Reading the interface between a minibinder and a bacterial monooxygenase

The starting design is a 93-residue minibinder that rests its third and fourth helices against a bacterial antibiotic biosynthesis monooxygenase. All structures and binding effects described here are computed predictions, and none is an experimental measurement.

Target sequence: MDVVVRTYSGKGSKELFSLLEERKAEIEKLLRSTKGFVSYTLARSSESDGGLSMTVCQDKAGIDESVSMARDWIAKNAAHIGVDAPKVSLGKIIIHATNN

Starting binder sequence: SRAVRLFEELIRKLRKVNPEFARQLAEIKRDYERVAGGGGKADVAELRRVKAKFDKLFDAVMAAAQSSKALSQLYYLFAAVEAEISSAIERNA

Structure prediction before any mutation:
Amino acid sequence: MDVVVRTYSGKGSKELFSLLEERKAEIEKLLRSTKGFVSYTLARSSESDGGLSMTVCQDKAGIDESVSMARDWIAKNAAHIGVDAPKVSLGKIIIHATNN
Amino acid sequence: SRAVRLFEELIRKLRKVNPEFARQLAEIKRDYERVAGGGGKADVAELRRVKAKFDKLFDAVMAAAQSSKALSQLYYLFAAVEAEISSAIERNA
């Protein structure tokens, strides 16, 4: 399993996360259509106006698809917000534990 | 057109930050103008090739933006240009 963490901060991040929260049903539907989708978490930062997303897919191909979908969605729906680029962290999962 | 104006604004700002990325984007702008600037219905296959070139450059810019605040701050203009190319594809599909 592979993971991508996208951390948004700086210009436009507060407005972006407000829009993402408003559109959460649409976002969930889009991500569930990703090849090998496992999980998605979107969280506001407790310390700043930004936040992070974490996407888990069965392989890197699913992660690449999720990154492309996120970029396309922002281009179509949020280009006017003027958000700075997220910090992107990629990894292979060693432990993935959930409650049930 | 709105697409061309966005391309020009992004190229201008990008040239100050990374001249090689700006050169590549200028090539993509010329391709876009050739395909989309004829006044009639544009060839969708050619527009998709322009989009593929743009997306490859955008990926490279995103990777570089991990260590460059100046590139990170241009993300929204890249997104705006991407939206215009995608809109052109949809109008001509």

The site on the target runs from a helix carrying Arg71, Asp72, Ile74, Ala75, Lys76 and Ala79, through a loop from Gly82 to Pro86, into a strand with Lys87 and Val88.

On the binder's third helix, Phe58 and Asp59 meet target Arg71, Met62 lies against the loop, and Gln66 reaches the strand. On its fourth helix, Ser72, Tyr75 and Tyr76 follow the loop, while Ala79, Glu82 and Ala83 surround target Ala75. Binder Glu90 forms a salt bridge with target Lys76.

Does A79L leave binding intact? Yes, and predicted binding improves greatly. The binder's alanine touches only target Ala75, whereas leucine also reaches Ile74 and Ala79 on the target helix. A salt bridge appears between binder Lys51 and target Asp72 as well. The larger side chain probably covers a nonpolar patch that alanine leaves open. This variant becomes the running best.

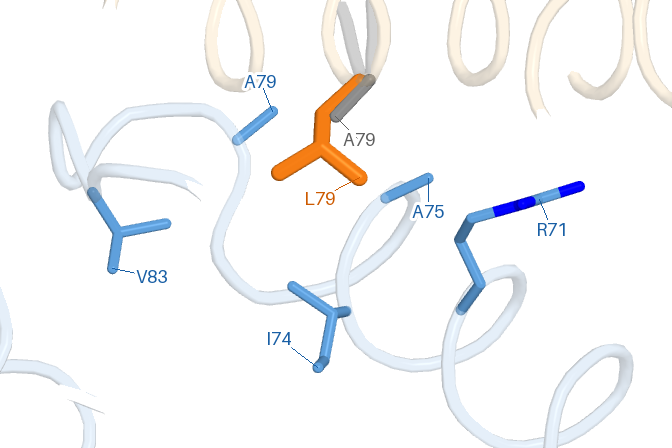
A79L is shown with target Arg71, Ile74, Ala75, Ala79 and Val83, with the old side chain gray, the new one orange and the target's residues blue. These views use one predicted model apiece and draw its polar contacts as dashes; some don't hold up in repeat predictions, and the text doesn't count them.

Is Q66M positive, negative or null for affinity? Negative, according to the prediction. Binder Gln66 hydrogen-bonds to the backbone of target Pro86 and Val88. Methionine still lies against target Lys87 and Val88, and its backbone bonds to Lys87, but it lacks glutamine's amide. Packing alone apparently cannot replace the lost side-chain hydrogen bonds.

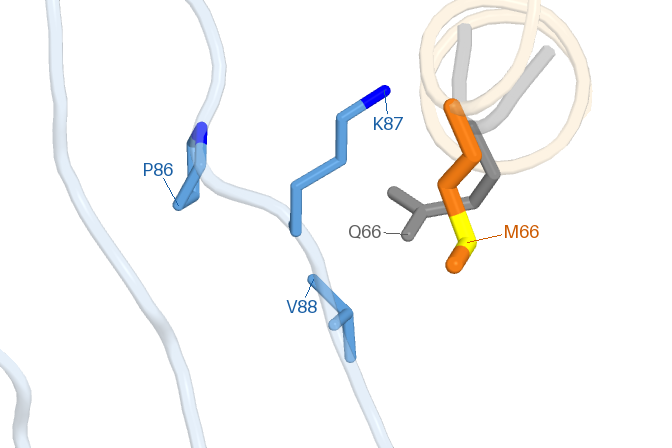
Q66M is shown beside target Pro86, Lys87 and Val88.

Would the F58Y variant bind the target better or worse than the running best? Far worse, in the model. Either ring lies against target Arg71, but with tyrosine, binder Met62 loses touch with target Ala85 and Pro86. Binder Lys51 also leaves target Asp72 and sits near the similarly charged Arg71. Accommodating the added hydroxyl may shift the third helix.

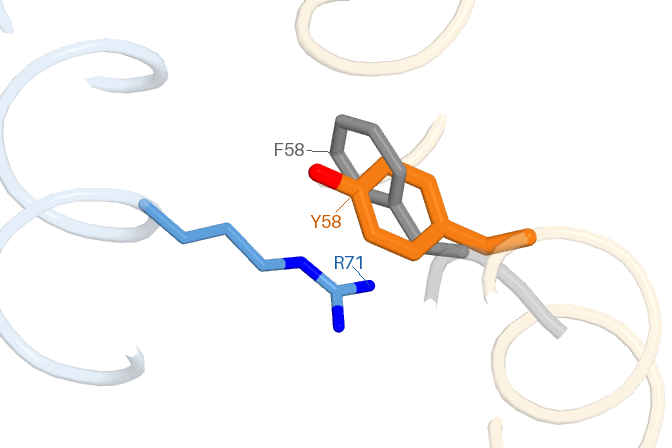
F58Y is shown next to target Arg71.

Would F58D disrupt binding to the target? Yes, binding is predicted to weaken. Aspartate replaces the ring's packing with a salt bridge to target Arg71, and binder Asp55 also pairs with that arginine, while binder Met62 loses contact with target Ala85. The added charge pairs seem to be worth less than a broad ring against the arginine.

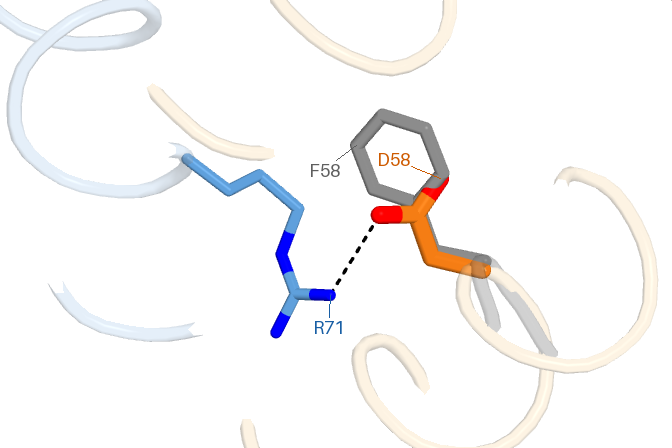
F58D is shown with target Arg71.

Can you tell whether F58Q improves or worsens binding? It worsens predicted binding. Glutamine still rests on target Arg71, and binder Asp55 gains a salt bridge there, but binder Lys51 also comes near that positive charge. A flexible polar chain is probably a poorer partner for the arginine than flat, nonpolar phenylalanine.

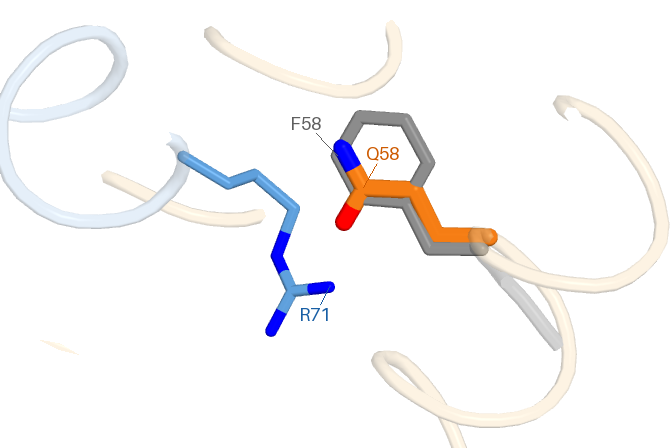
F58Q is shown alongside target Arg71.

Would you expect L79M to help this binder engage the target? No, it is predicted to hinder engagement severely. Methionine keeps leucine's contacts with target Ile74 and Ala75 but loses target Ala79. Both side chains are hydrophobic, so the difference likely lies in shape, with branched leucine fitting the patch better than a more flexible, unbranched chain.

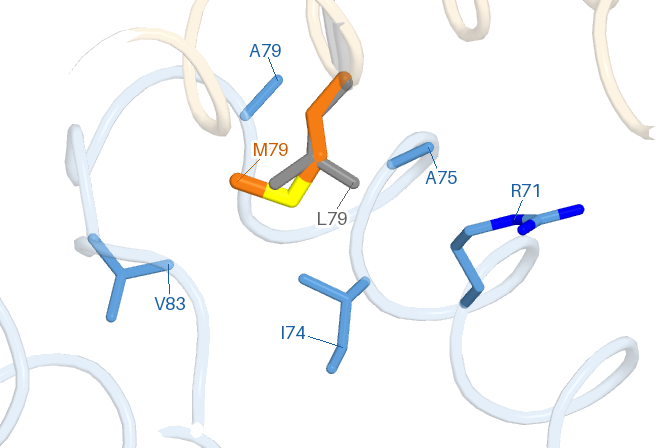
L79M is shown among target Arg71, Ile74, Ala75, Ala79 and Val83.

Does S87E leave binding intact? Yes, computed binding is essentially untouched. Neither serine nor glutamate makes a lasting contact with the target from this spot on the binder's fourth helix, which may be why the added charge matters so little. The running best keeps Ser87.

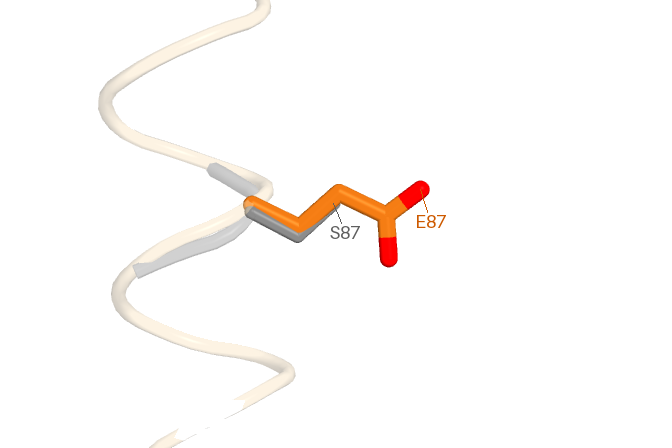
S87E is shown with no target residue near enough to draw.

How would you rate D59I for affinity: positive, negative or null? Strongly negative, as modelled. Binder Asp59 forms a salt bridge with target Arg71, while isoleucine only grazes that residue. The substitution appears to give up a well-placed charge pair and to gain almost no packing in return.

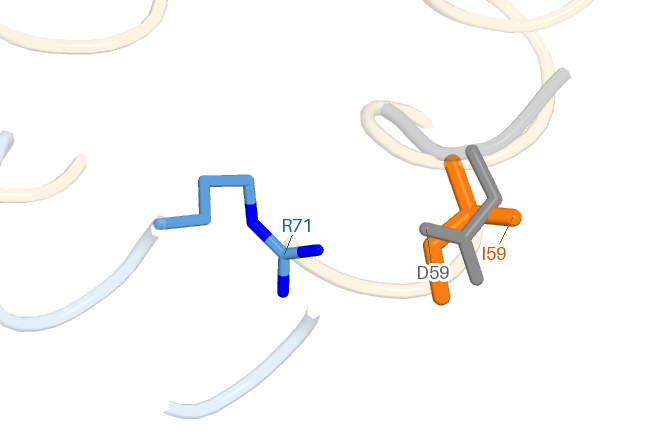
D59I is shown beside target Arg71.

Would the Y75N variant bind better or worse than the running best? Worse, by prediction. Binder Tyr75 stretches along the target loop from Val83 to Pro86. Asparagine hydrogen-bonds to the backbone of target Val83 but packs against only Asp84 and Ala85, and binder Leu79 loses contact with target Ala79. The ring's wide coverage seems to outweigh the new bond.

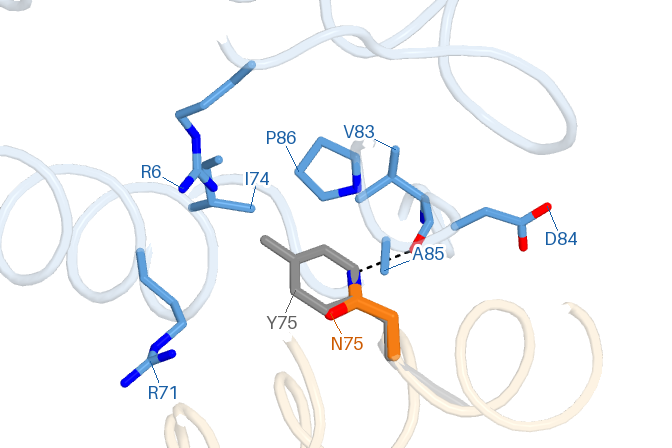
Y75N is shown with target Arg6, Arg71, Ile74 and the loop from Val83 to Pro86.

Would F58K disrupt binding to the target? Yes, predicted binding is badly disrupted. The variant cannot be placed reliably on the target, so its contacts are unknown. A plausible cause is that lysine removes the ring lying against target Arg71 and brings a repelling positive charge in its place.

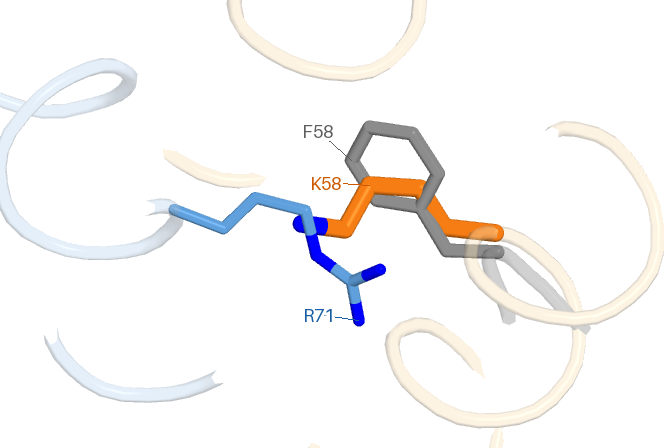
F58K is shown near target Arg71, with the variant overlaid on the earlier design's pose.

Can you tell whether S72D improves or worsens binding? It worsens it greatly in the model. Binder Ser72 hydrogen-bonds to the backbone of target Ala85 through both its own backbone and its hydroxyl. No dependable arrangement emerges for the variant, so any explanation is tentative. Aspartate cannot donate a hydrogen bond as the hydroxyl can, and nearby target Asp84 may repel it.

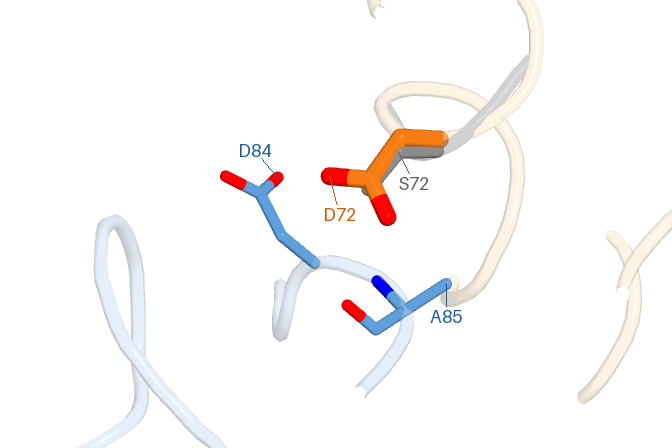
S72D is shown near target Asp84 and Ala85, with the variant overlaid on the earlier design's pose.

Would you expect L79V to help the binder engage the target? No, computed binding is far weaker. Valine touches target Ile74, Ala75 and Ala79 just as leucine does, so the contacts do not explain the result. Being shorter, it may fill the space less snugly, and its branching next to the backbone is generally less favorable in a helix.

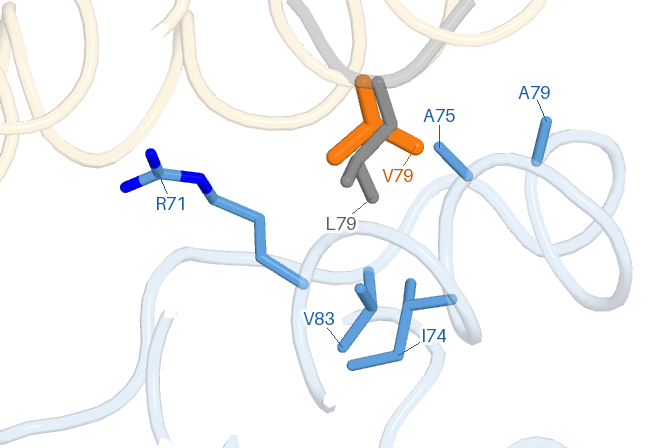
L79V is shown among target Arg71, Ile74, Ala75, Ala79 and Val83.

Does E82L leave binding intact? Yes, and it improves predicted binding. In the running best, binder Glu82 touches target Ala75 and forms a salt bridge with Arg71, but it also lies close to the target's negative Asp72. Leucine rests against target Arg71 and Ala75, while binder Asp55 takes up a salt bridge with the arginine. The gain probably comes from trading repulsion for nonpolar contact while the arginine stays paired. The running best now carries A79L+E82L.

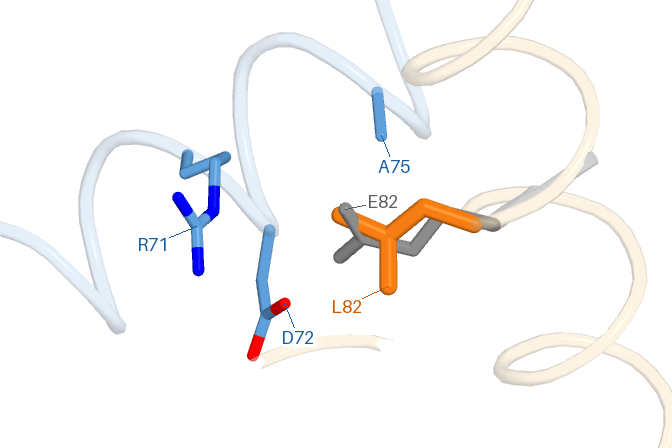
E82L is shown with target Arg71, Asp72 and Ala75.

Is S68D positive, negative or null for affinity? Null, as far as the prediction shows. Binder position 68 lies in the loop between the third and fourth helices, where neither serine nor aspartate holds a consistent contact with the target. The substitution is not carried forward.

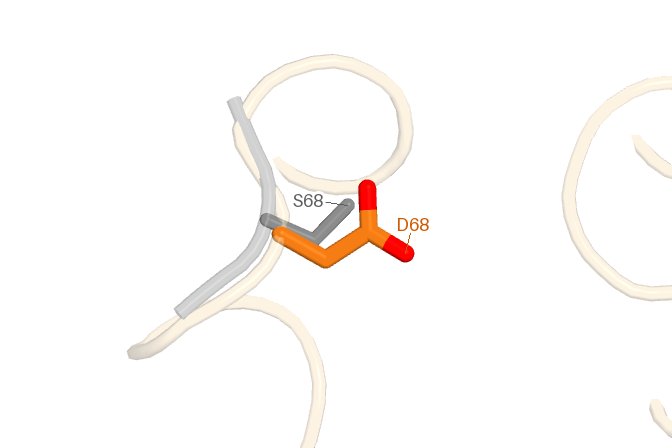
S68D is shown with no target residue within drawing range.

Would the F58E variant bind better or worse than the running best? It is predicted to bind far worse. Glutamate stays against target Arg71 and adds a salt bridge to it, while binder Leu79 loses contact with target Ala79. These changes only partly explain so large a drop. With binder Asp55 and Asp59 already paired to the arginine, another acid may offer little to offset losing the ring.

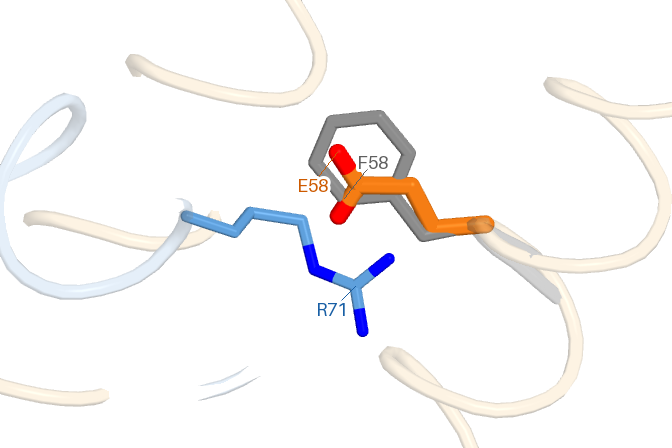
F58E is shown next to target Arg71.

Would A65S disrupt binding to the target? No, modelled binding looks undisturbed. Ala65, on the binder's third helix, only brushes target Ala85 and Lys87, and serine brushes Ala85 alone. This marginal position seems to accept either small side chain, and the running best keeps alanine.

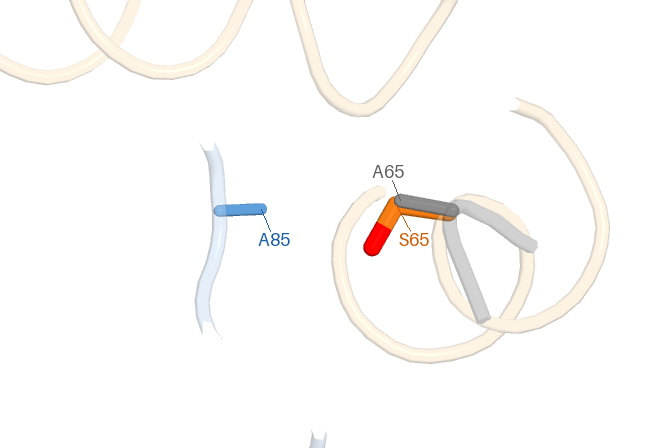
A65S is shown beside target Ala85.

Can you tell whether A83L improves or worsens binding? It sharply worsens predicted binding. Binder Ala83 sits against target Ala75. Leucine adds contact with target Lys76, but across the interface binder Gln66 loses its hydrogen bond to the backbone of target Pro86. The extra bulk may wedge the helices apart and tilt the binder.

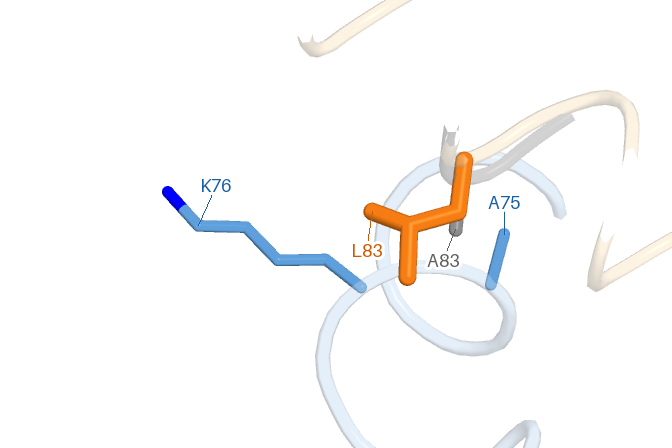
A83L is shown with target Ala75 and Lys76.

Would you expect L82K to help the binder engage the target? No, the model has it hindering engagement greatly. Lysine keeps contact with target Arg71 and Ala75 and forms a salt bridge with Asp72. However, binder Asp55 loses its bridge to target Arg71, and binder Leu79 no longer touches target Ala79. A positive charge beside the arginine probably unsettles more than the new pair repays.

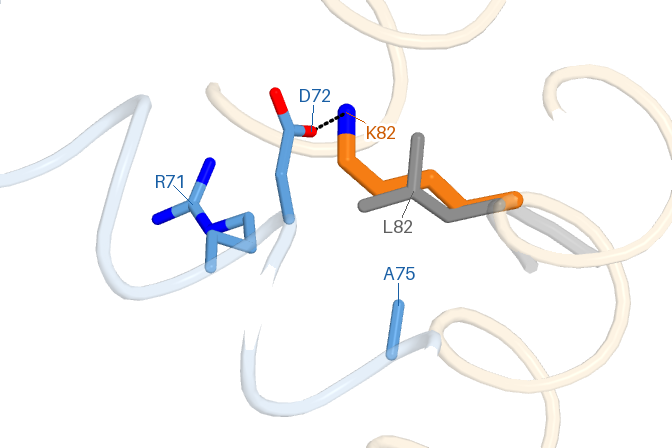
L82K is shown with target Arg71, Asp72 and Ala75.

Does F58Y leave binding intact now that the binder carries Leu82? No, predicted binding is severely impaired in this trial too. Tyrosine still lies against target Arg71, but binder Asp59 loses its salt bridge there, and binder Lys51 again leaves target Asp72 for the vicinity of the arginine. Binder Asp55 is no longer close to the like-charged target Asp72, but that apparently does not compensate. In both settings, the hydroxyl seems to upset the surrounding charge pairs.

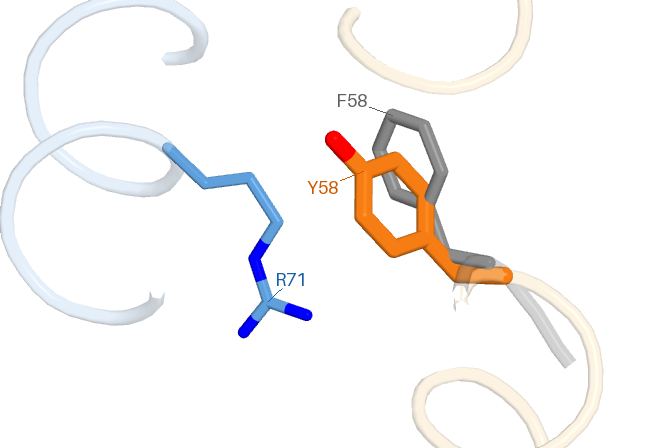
F58Y is shown beside target Arg71 in the binder carrying Leu82.

The best design overall is A79L+E82L, which is predicted to bind far better than the starting design and has a confidently modelled interface.

Final binder sequence: SRAVRLFEELIRKLRKVNPEFARQLAEIKRDYERVAGGGGKADVAELRRVKAKFDKLFDAVMAAAQSSKALSQLYYLFLAVLAEISSAIERNA

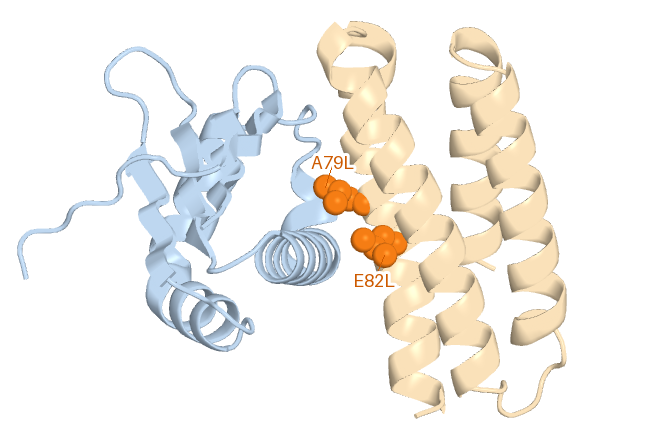
The whole final complex is shown with the target pale blue, the binder pale orange and the side chains from A79L+E82L as orange spheres.

Along the target helix, the predictions favor nonpolar side chains of closely matched size. Leucine at binder position 79 covers target Ile74, Ala75 and Ala79, where alanine, valine and methionine all fare far worse. Leucine also suits binder position 82 better than glutamate or lysine, while neighboring position 83 does much better with alanine than with leucine.

Around target Arg71, they favor phenylalanine at binder position 58 and the negative charge of Asp59 beside it. Tyrosine, glutamine, lysine and both acids are to be avoided at position 58, even where they form a salt bridge. Binder Lys51, Asp55 and Glu90 pair with target Asp72, Arg71 and Lys76 respectively, though no trial tests them directly.

Along the target loop and strand, they favor a broad aromatic side chain at binder position 75, with Ser72 and Gln66 hydrogen-bonding to the target backbone. The substitutions at binder positions 65, 68 and 87 make little predicted difference. Across the site, a new contact is best judged together with what it displaces, since added charge or bulk often comes with the loss of contacts elsewhere.